The target is uS8, a protein of the small ribosomal subunit of Francisella tularensis subsp. tularensis. The site spans a helix, strands and neighbouring loops, and the binder is an antibody Fv. Nothing here has been measured: structures and outcomes alike are computed.

Target: MSMQDPIADMFTRIRNGLSAEKEFVSVPFSKIKMEIANFLVNEGYIKSCSKGTTSMGHPSIEVELKYHAGAPVIEMIKRVSRPSLRIYKSHADLPKVYGGYGVAIVSTSKGLVSDRKARDLGVGGEIIGYVA

Starting Fv: VH: QVQLVQSGAEVKKPGSSVKVSCKASGYTFTDNVISWVRQAPGQGLEWMGRIFPQFGYTNYAQKFQGRVTITADKSTSTAYMELSSLRSEDTAVYYCARRVLRPGKPLLIDYWGQGTTVTVSS VL: QSVLTQPPSASGTPGQRVTISCSGSSSFMSIRLVNWYQQLPGTAPKLLIYDNNKRPRGVPDRFSGSKSGTSASLAISGLQSEDEADYYCAAAGRGGVSIVFGGGIKLTVL

In silico complex, binder last:
């Protein structure tokens, strides 16, 4: 089975894992997904991530999910840009996600950064998704 | 002074739909979550669903999945809950409530609307 | 069945201290914060206690909350006639999306 939006698949696996109260989810490996996972660790949304292997021997990202007081730290994770319709914004047009409670994942010339960091750097980019 | 003001009472026939409004004031509407909770006569509180108004992201209780639609109009700071295929057991007071979206305070309701009575009778 | 269990009623006399309970399974309660809501007759619920034991501004200090093991408690000291209401405990549901309420406890002031 082929995947038309691998990042949307990653977000769905995270969302489903949180809903099922899992400690870990396995995501098929790619460089961009590993960068997104590291971003989520650095922003405090997941506990950790590491490279692993699926039961079929394919490389994976093992995402350790994060909870506080019985609730997922990630309350909402949404795919914004899609392969069929990419969404780009200048630093001035980046939305503030829920008044700053959440973040936008922005792919820029300086790597994956939050909307806050992108504004500080004066760079825009592709909005990968929103997390709150 | 956060306020949530709901639309008035409704009497409905089985099989019809109801749409309850909830106008918010006294805070930034898009920075918080609106939850919907109902209370049947003589019964307790039952969570129905929520909306994150900035992007229209919603979640529904499994019990109501397929019958409930929660929306928000950012320009009027108003949330709506529509429940379709009404049955007599849907007779209840329907509340909108502000659910705080702050670090370290997950799933906290701090303000409630006055409630909207919906009566479903044949 | 019910994730959070409350007795259906309680009573006390003015000036008394009463304790209202809320319990759940160990796996549910041990990791969750409990909030309390007061619902006066004919009105909407009002936040009374959050995060097990914290009072919002405007709630008298005669209301206090605690949580131990599988049980949460709301204590009302110096009971007054206007405290006659339904009291609900609440916590994050499984999966962290929904809010679970206890069945409510009707407090009667004699």
């Amino acid at each position: 089975m082929s995947m038309q939006d691998p990042i949307a698949d990653m977000f769905t696996r995270i969302r489903n894992g949180l809903s099922a109260e899992k400690e870990f989810v396995s995501v098929p490996f790619s460089k961009i997904k590993m960068e997104i996972a590291n971003f989520l660790v650095n922003e405090g949304y997941i506990k950790s991530c590491s490279k692993g292997t699926t039961s079929m021997g394919h490389p994976s990202i093992e995402v350790e999910l994060k909870y506080h007081a019985g609730a997922p730290v990630i309350e909402m994770i949404k795919r914004v840009s899609r392969p069929s319709l990419r969404i780009y914004k200048s630093h001035a047009d980046l939305p503030k996600v829920y008044g700053g409670y959440g973040v936008a994942i922005v792919s820029t010339s300086k790597g994956l950064v939050s909307d806050r960091k992108a504004r500080d750097l004066g760079v825009g980019g592709e909005i990968i998704g929103y997390v709150a | 002074q956060v306020q949530l003001v709901q639309s008035g009472a409704e009497v409905k026939k089985p099989g019809s739909s109801v749409k309850v409004s909830c106008k918010a004031s006294g805070y930034t509407f898009t920075d918080n979550v609106i939850s919907w909770v109902r209370q049947a006569p003589g019964q307790g509180l039952e969570w129905m669903g929520r909306i994150f108004p900035q992007f229209g992201y919603t979640n529904y209780a499994q019990k109501f999945q397929g019958r409930v639609t929660i929306t928000a109009d950012k320009s009027t700071s108003t949330a709506y809950m529509e429940l379709s295929s009404l049955r007599s057991e849907d007779t209840a007071v329907y509340y909108c409530a502000r659910r705080v979206l702050r670090p370290g305070k997950p799933l906290l309701i701090d303000y409630w609307g006055q409630g909207t009575t919906v009566t479903v009778s044949s | 069945q019910s994730v959070l269990t409350q007795p259906p009623s309680a009573s006390g006399t003015p000036g008394q201290r009463v304790t209202i309970s809320c319990s759940g399974s160990s796996s549910f309660m041990s990791i969750r914060l409990v909030n309390w809501y007061q619902q006066l007759p004919g009105t909407a619920p009002k936040l009374l206690i959050y995060d097990n034991n914290k009072r919002p501004r405007g709630v008298p200090d005669r209301f206090s909350g605690s949580k131990s093991g599988t049980s949460a408690s709301l204590a009302i000291s110096g009971l007054q006639s206007e405290d006659e209401a339904d009291y609900y405990c609440a916590a994050a549901g499984r999966g962290g999306v929904s809010i679970v309420f206890g069945g409510g406890i009707k407090l009667t002031v004699l």

Numbering is sequential along each chain rather than by an antibody scheme. Binder residues are marked heavy or light; the others are the target's.

At the start, heavy Phe52, Gln54, Phe55 and Leu101 gather around target Tyr98. Heavy Arg50 and Arg99 form salt bridges with target Glu75, and light Arg32 with target Glu21. Each variant is made from the best design so far, the parent.

## Variant 1

With heavy Phe52→Trp/heavy Leu101→Ile/light Ile31→Leu, predicted affinity falls below the parent's. Both heavy replacements keep their packing partners, while light Leu31 retains the backbone hydrogen bond to Gly70 but stops packing there. CDR-H3 gains contacts, yet heavy Tyr57 loses its hydrogen bond to Arg15 and heavy Arg99 its bridge to Glu75, losses that may outweigh the gains. The parent stays.

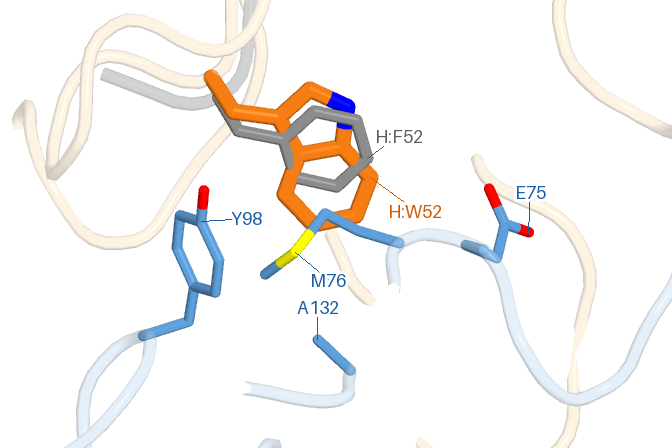
Heavy Phe52→Trp, with the old side chain gray, the new one orange, and target Glu75, Met76 and Tyr98 blue. The close-ups each come from a single predicted structure, whose polar contacts are dashed; the description keeps to bonds found in a majority of the models.

## Variant 2

Judged against the parent, heavy Phe52→Trp/heavy Arg102→Lys leaves predicted binding about the same. The larger ring trades Met76 for Tyr101 and Ala132, and its backbone hydrogen-bonds to Tyr98. The lysine, like the arginine, only grazes Tyr101. Losing the links from heavy Arg50 to Glu75 and heavy Tyr57 to Arg15 may cancel any gain. Neither mutation is kept.

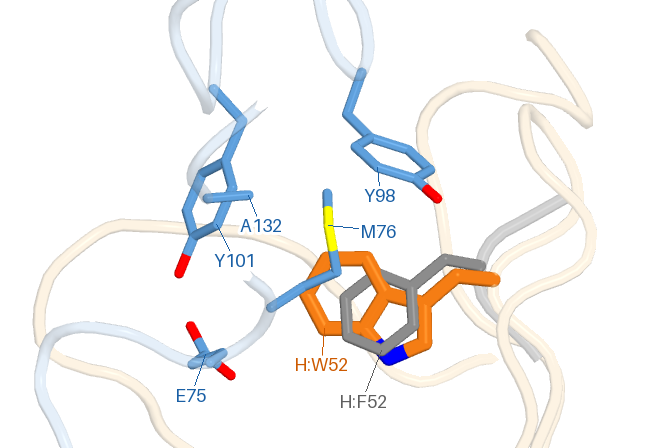
Heavy Phe52→Trp among target Glu75, Met76, Tyr98, Tyr101 and Ala132.

## Variant 3

When heavy Arg50→Tyr/heavy Gln54→Tyr/heavy Pro103→Tyr enters the parent, predicted binding declines sharply, and the variant is dropped. No reliable pose emerges, so only the old contacts can be read: the arginine paired with Glu75, the glutamine hydrogen-bonded to the backbone of Lys96 and Tyr98, and the proline lay against Tyr101. Disturbing any of these could be responsible.

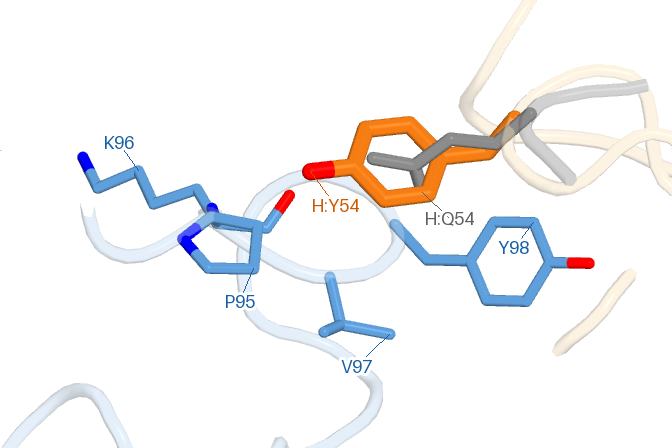
Heavy Gln54→Tyr beside target Lys96, Val97 and Tyr98.

## Variant 4

With heavy Gln54→Glu/heavy Pro106→Tyr/light Gly96→Ile, modelled affinity is essentially retained. Glutamate, shaped like glutamine, keeps the packing and hydrogen bond at Tyr98 but loses the bond to Lys96. The tyrosine rests on His68 where the proline met Ala71, and the isoleucine brushes Ser19. Added packing elsewhere may offset hydrogen bonds lost by heavy Asp31 and heavy Tyr57. The parent stands.

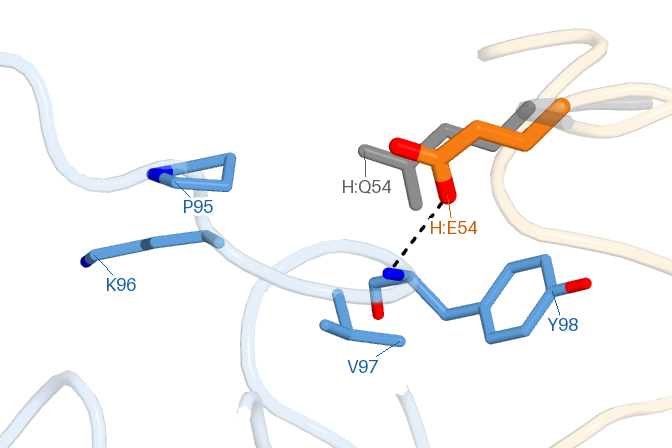
Heavy Gln54→Glu beside target Lys96, Val97 and Tyr98.

## Variant 5

Against the parent, heavy Gln54→Phe/light Ile31→Asp confers much weaker predicted binding and is discarded. The complex cannot be placed with confidence. Phenylalanine cannot supply glutamine's side-chain hydrogen bonds, and aspartate puts a charge where isoleucine packed against Gly70; either could be costly.

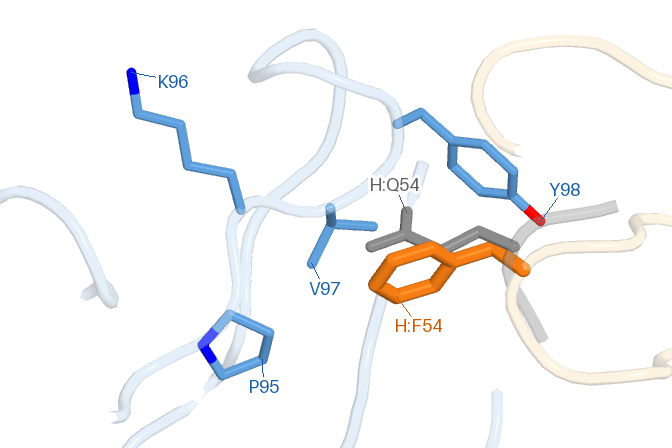
Heavy Gln54→Phe with target Pro95 through Tyr98.

## Variant 6

When heavy Gly104→Asp/light Val97→Thr is introduced, predicted binding improves slightly, making this the new parent. Heavy position 104 just skims His68 before and after, and light position 97 has no lasting contact either way. The contacts do not explain the small gain.

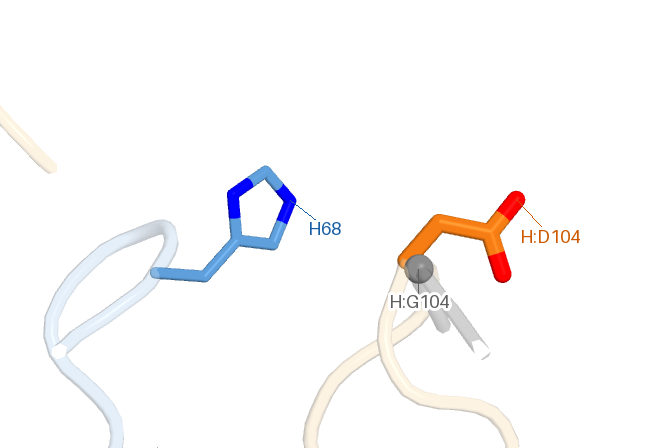
Heavy Gly104→Asp near target His68.

## Variant 7

With heavy Val100→Glu/light Ala92→Arg/light Ile99→Ser, computed affinity stays near the parent's. Where alanine hardly reached the target, light Arg92 lies against Ala71 and bridges to Glu75. The other two positions make no stable contact. Heavy Arg102 stops packing against Tyr101 and heavy Pro106 against His68, perhaps offsetting the new bridge. Nothing carries forward.

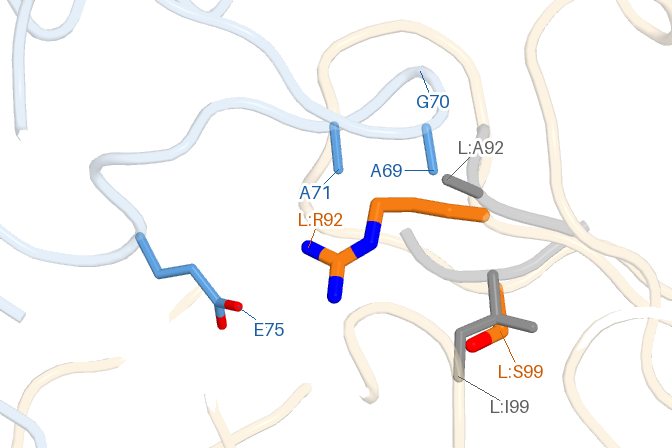
Light Ala92→Arg/light Ile99→Ser with target Ala69, Gly70, Ala71 and Glu75.

## Variant 8

Judged against the parent, heavy Pro53→Ile/heavy Arg102→Lys confers better predicted binding, and both are kept. The isoleucine only brushes Tyr98, and the lysine loosens the packing against Tyr101. The gains lie nearby: heavy Asp31 settles against Gly99, and the heavy Phe52 backbone hydrogen-bonds to Tyr98. Removing proline may let CDR-H2 adjust, though neither mutation is tested alone.

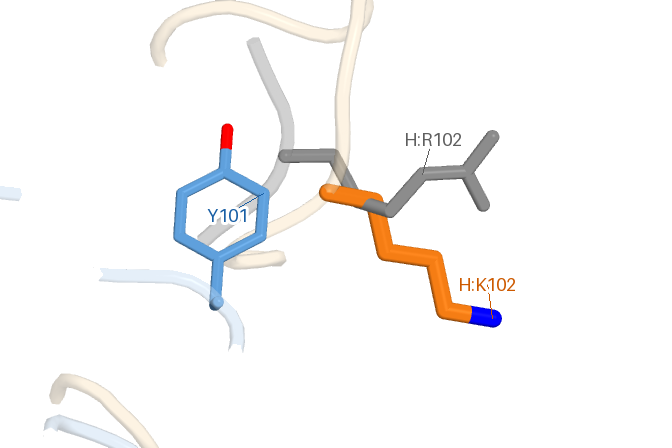
Heavy Arg102→Lys beside target Tyr101.

## Variant 9

When heavy Arg99→Asp/heavy Asp104→Gly goes in, predicted binding holds steady, so the parent remains. The new aspartate makes no persistent contact, and Glu75 loses its bridges to both heavy Arg99 and heavy Arg50. The restored glycine's backbone hydrogen-bonds to His68, and light Arg94 gains a bridge to Glu21, which may compensate.

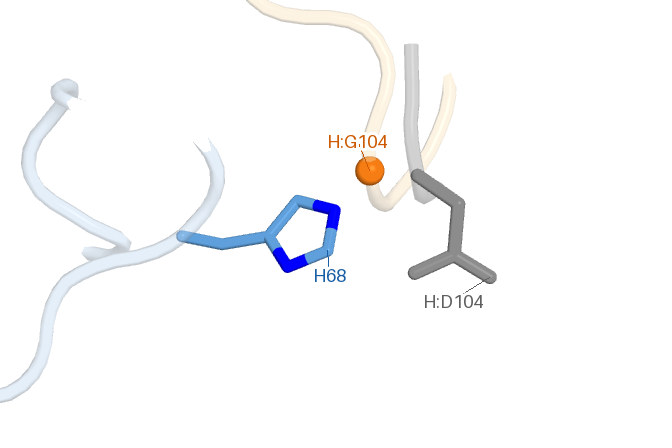
Heavy Asp104→Gly near target His68.

## Variant 10

With heavy Phe52→Met/light Ile31→Lys/light Ala92→Arg, predicted affinity improves, and all three pass into the parent. Flexible methionine keeps the Tyr98 contacts and packs against Met76 instead of Glu75, while light Arg92 again reaches Ala71 and Glu75. Light Lys31 gives up its backbone bond to Gly70, but light Arg32 makes one there with its side chain, and heavy Arg99 hydrogen-bonds to Tyr101. Exchanging a nonpolar ring for a cation beside Glu75 plausibly suits that carboxylate, but the credit belongs to the set.

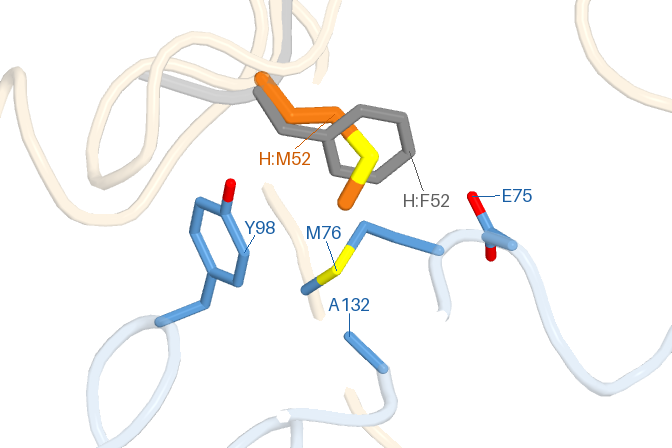
Heavy Phe52→Met among target Glu75, Met76, Tyr98 and Ala132.

## Variant 11

Against the parent, heavy Leu108→Val/light Met29→Ile confers weaker predicted binding and is set aside. Neither position steadily touches the target before or after, so the effect is probably indirect, through loop support. Despite new contacts elsewhere, heavy Phe55 leaves Lys78, and the hydrogen bonds from heavy Arg99 to Tyr101 and light Arg32 to Gly70 disappear.

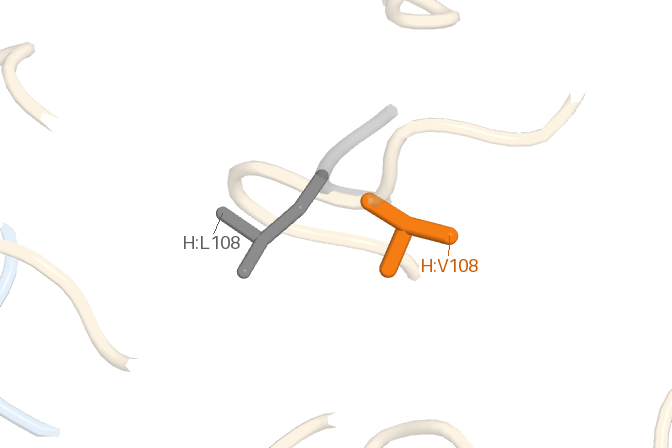
Heavy Leu108→Val, with no target residue near enough to draw.

## Variant 12

When heavy Ile34→Met/heavy Arg99→Glu is introduced, modelled binding declines, and the parent is retained. Heavy position 34 stays off the interface. The glutamate replaces a bridge to Glu75 and a hydrogen bond to Tyr101 with a like charge close to Glu75. Light Arg32 and light Arg92 also lose their bridges. Repulsion is a reasonable inference: the shorter aspartate, tolerated in an earlier parent, showed no such approach.

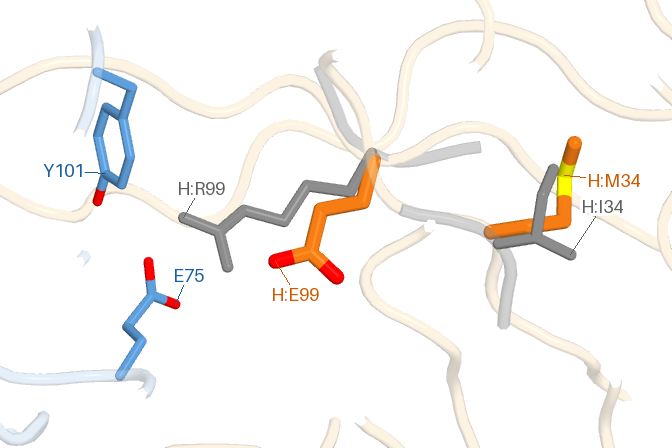
Heavy Arg99→Glu/heavy Ile34→Met with target Glu75 and Tyr101.

## Variant 13

With heavy Met52→Asn/light Arg32→Trp, predicted affinity drops far below the parent's, and neither is kept. There is no trustworthy pose to inspect. Polar asparagine is probably a poor substitute for methionine against Met76 and Tyr98, and tryptophan cannot reproduce arginine's salt bridge to Glu21. Their shares cannot be separated.

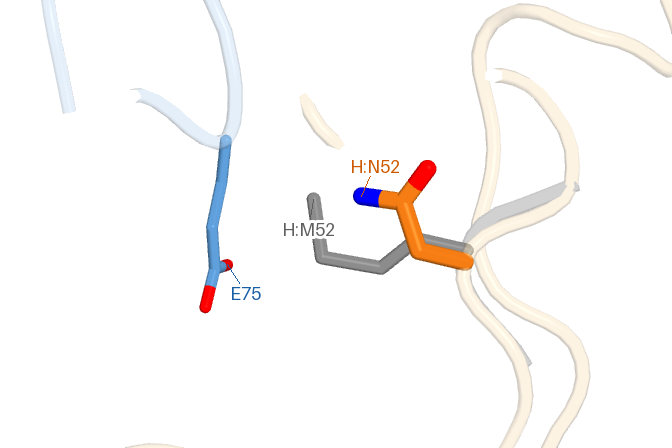
Heavy Met52→Asn near target Glu75, with the old binder laid onto the new pose.

## Variant 14

Judged against the parent, heavy Asp31→Tyr/light Arg92→Tyr brings no real change in predicted binding and is not adopted. Heavy Tyr31 swaps a hydrogen bond to Gly99 for packing. Light Tyr92 trades the Glu75 bridge for hydrogen bonds to the backbone of Ala69, Gly70 and Ala71. These may balance that loss and others at heavy Arg50 and heavy Phe55.

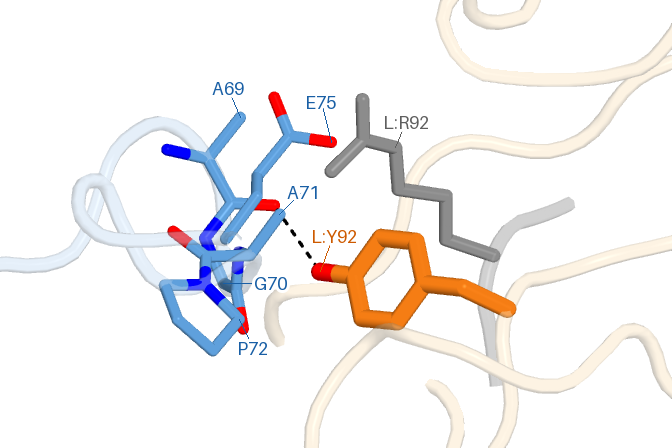
Light Arg92→Tyr with target Ala69 through Pro72 and Glu75.

## Variant 15

When heavy Asp31→Phe/heavy Leu101→Tyr is introduced, predicted binding holds steady, and the parent stays. The phenylalanine packs against Gly99 instead of hydrogen-bonding to it. Heavy Tyr101 keeps leucine's partners, target Tyr98 and Tyr101, and adds Glu75 and Ala132, while heavy Arg99 loses its bond to target Tyr101. Extra packing seems only to repay the lost hydrogen bonds.

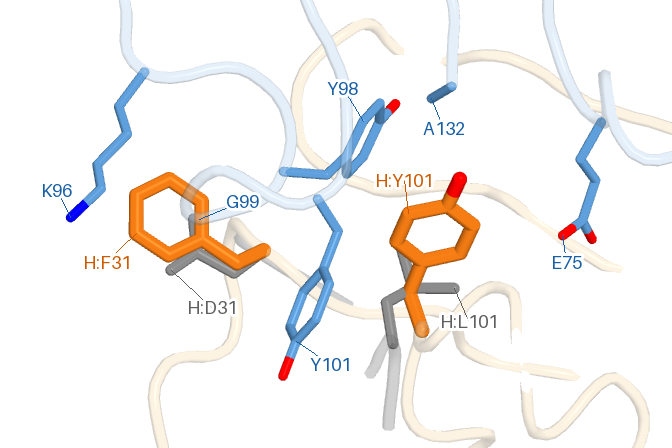
Heavy Leu101→Tyr/heavy Asp31→Phe with target Glu75, Tyr98, Gly99, Tyr101 and Ala132.

## The resulting design

Variant 10 is the best overall, with predicted binding far better than at the start. It carries heavy Phe52→Met/Pro53→Ile/Arg102→Lys/Gly104→Asp and light Ile31→Lys/Ala92→Arg/Val97→Thr.

Final Fv: VH: QVQLVQSGAEVKKPGSSVKVSCKASGYTFTDNVISWVRQAPGQGLEWMGRIMIQFGYTNYAQKFQGRVTITADKSTSTAYMELSSLRSEDTAVYYCARRVLKPDKPLLIDYWGQGTTVTVSS VL: QSVLTQPPSASGTPGQRVTISCSGSSSFMSKRLVNWYQQLPGTAPKLLIYDNNKRPRGVPDRFSGSKSGTSASLAISGLQSEDEADYYCAARGRGGTSIVFGGGIKLTVL

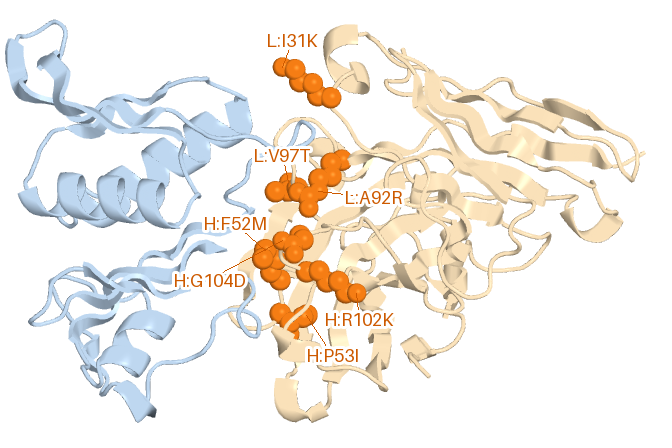
The final complex, target pale blue and binder pale orange, with side chains that differ from the start as orange spheres.

The predictions favor nonpolar packing around target Tyr98 from heavy Met52, Phe55 and Leu101, with a glutamine-sized polar residue at heavy 54 to hydrogen-bond to that loop's backbone. Heavy Tyr57 extends the contact to Arg15 and Met76. They also favor arginines facing the target's acids: light 32 and 94 at Glu21, and heavy 50, heavy 99 and light 92 at Glu75, although Glu75 bridges can be traded for other polar contacts.

The changes to avoid, each seen only in combination, are aromatics at heavy 54, asparagine at heavy 52, glutamate at heavy 99 and tryptophan at light 32. Extra aromatic bulk at heavy 31 and 101 brings no predicted gain, and even conservative mutations in loop residues away from the target can weaken modelled binding.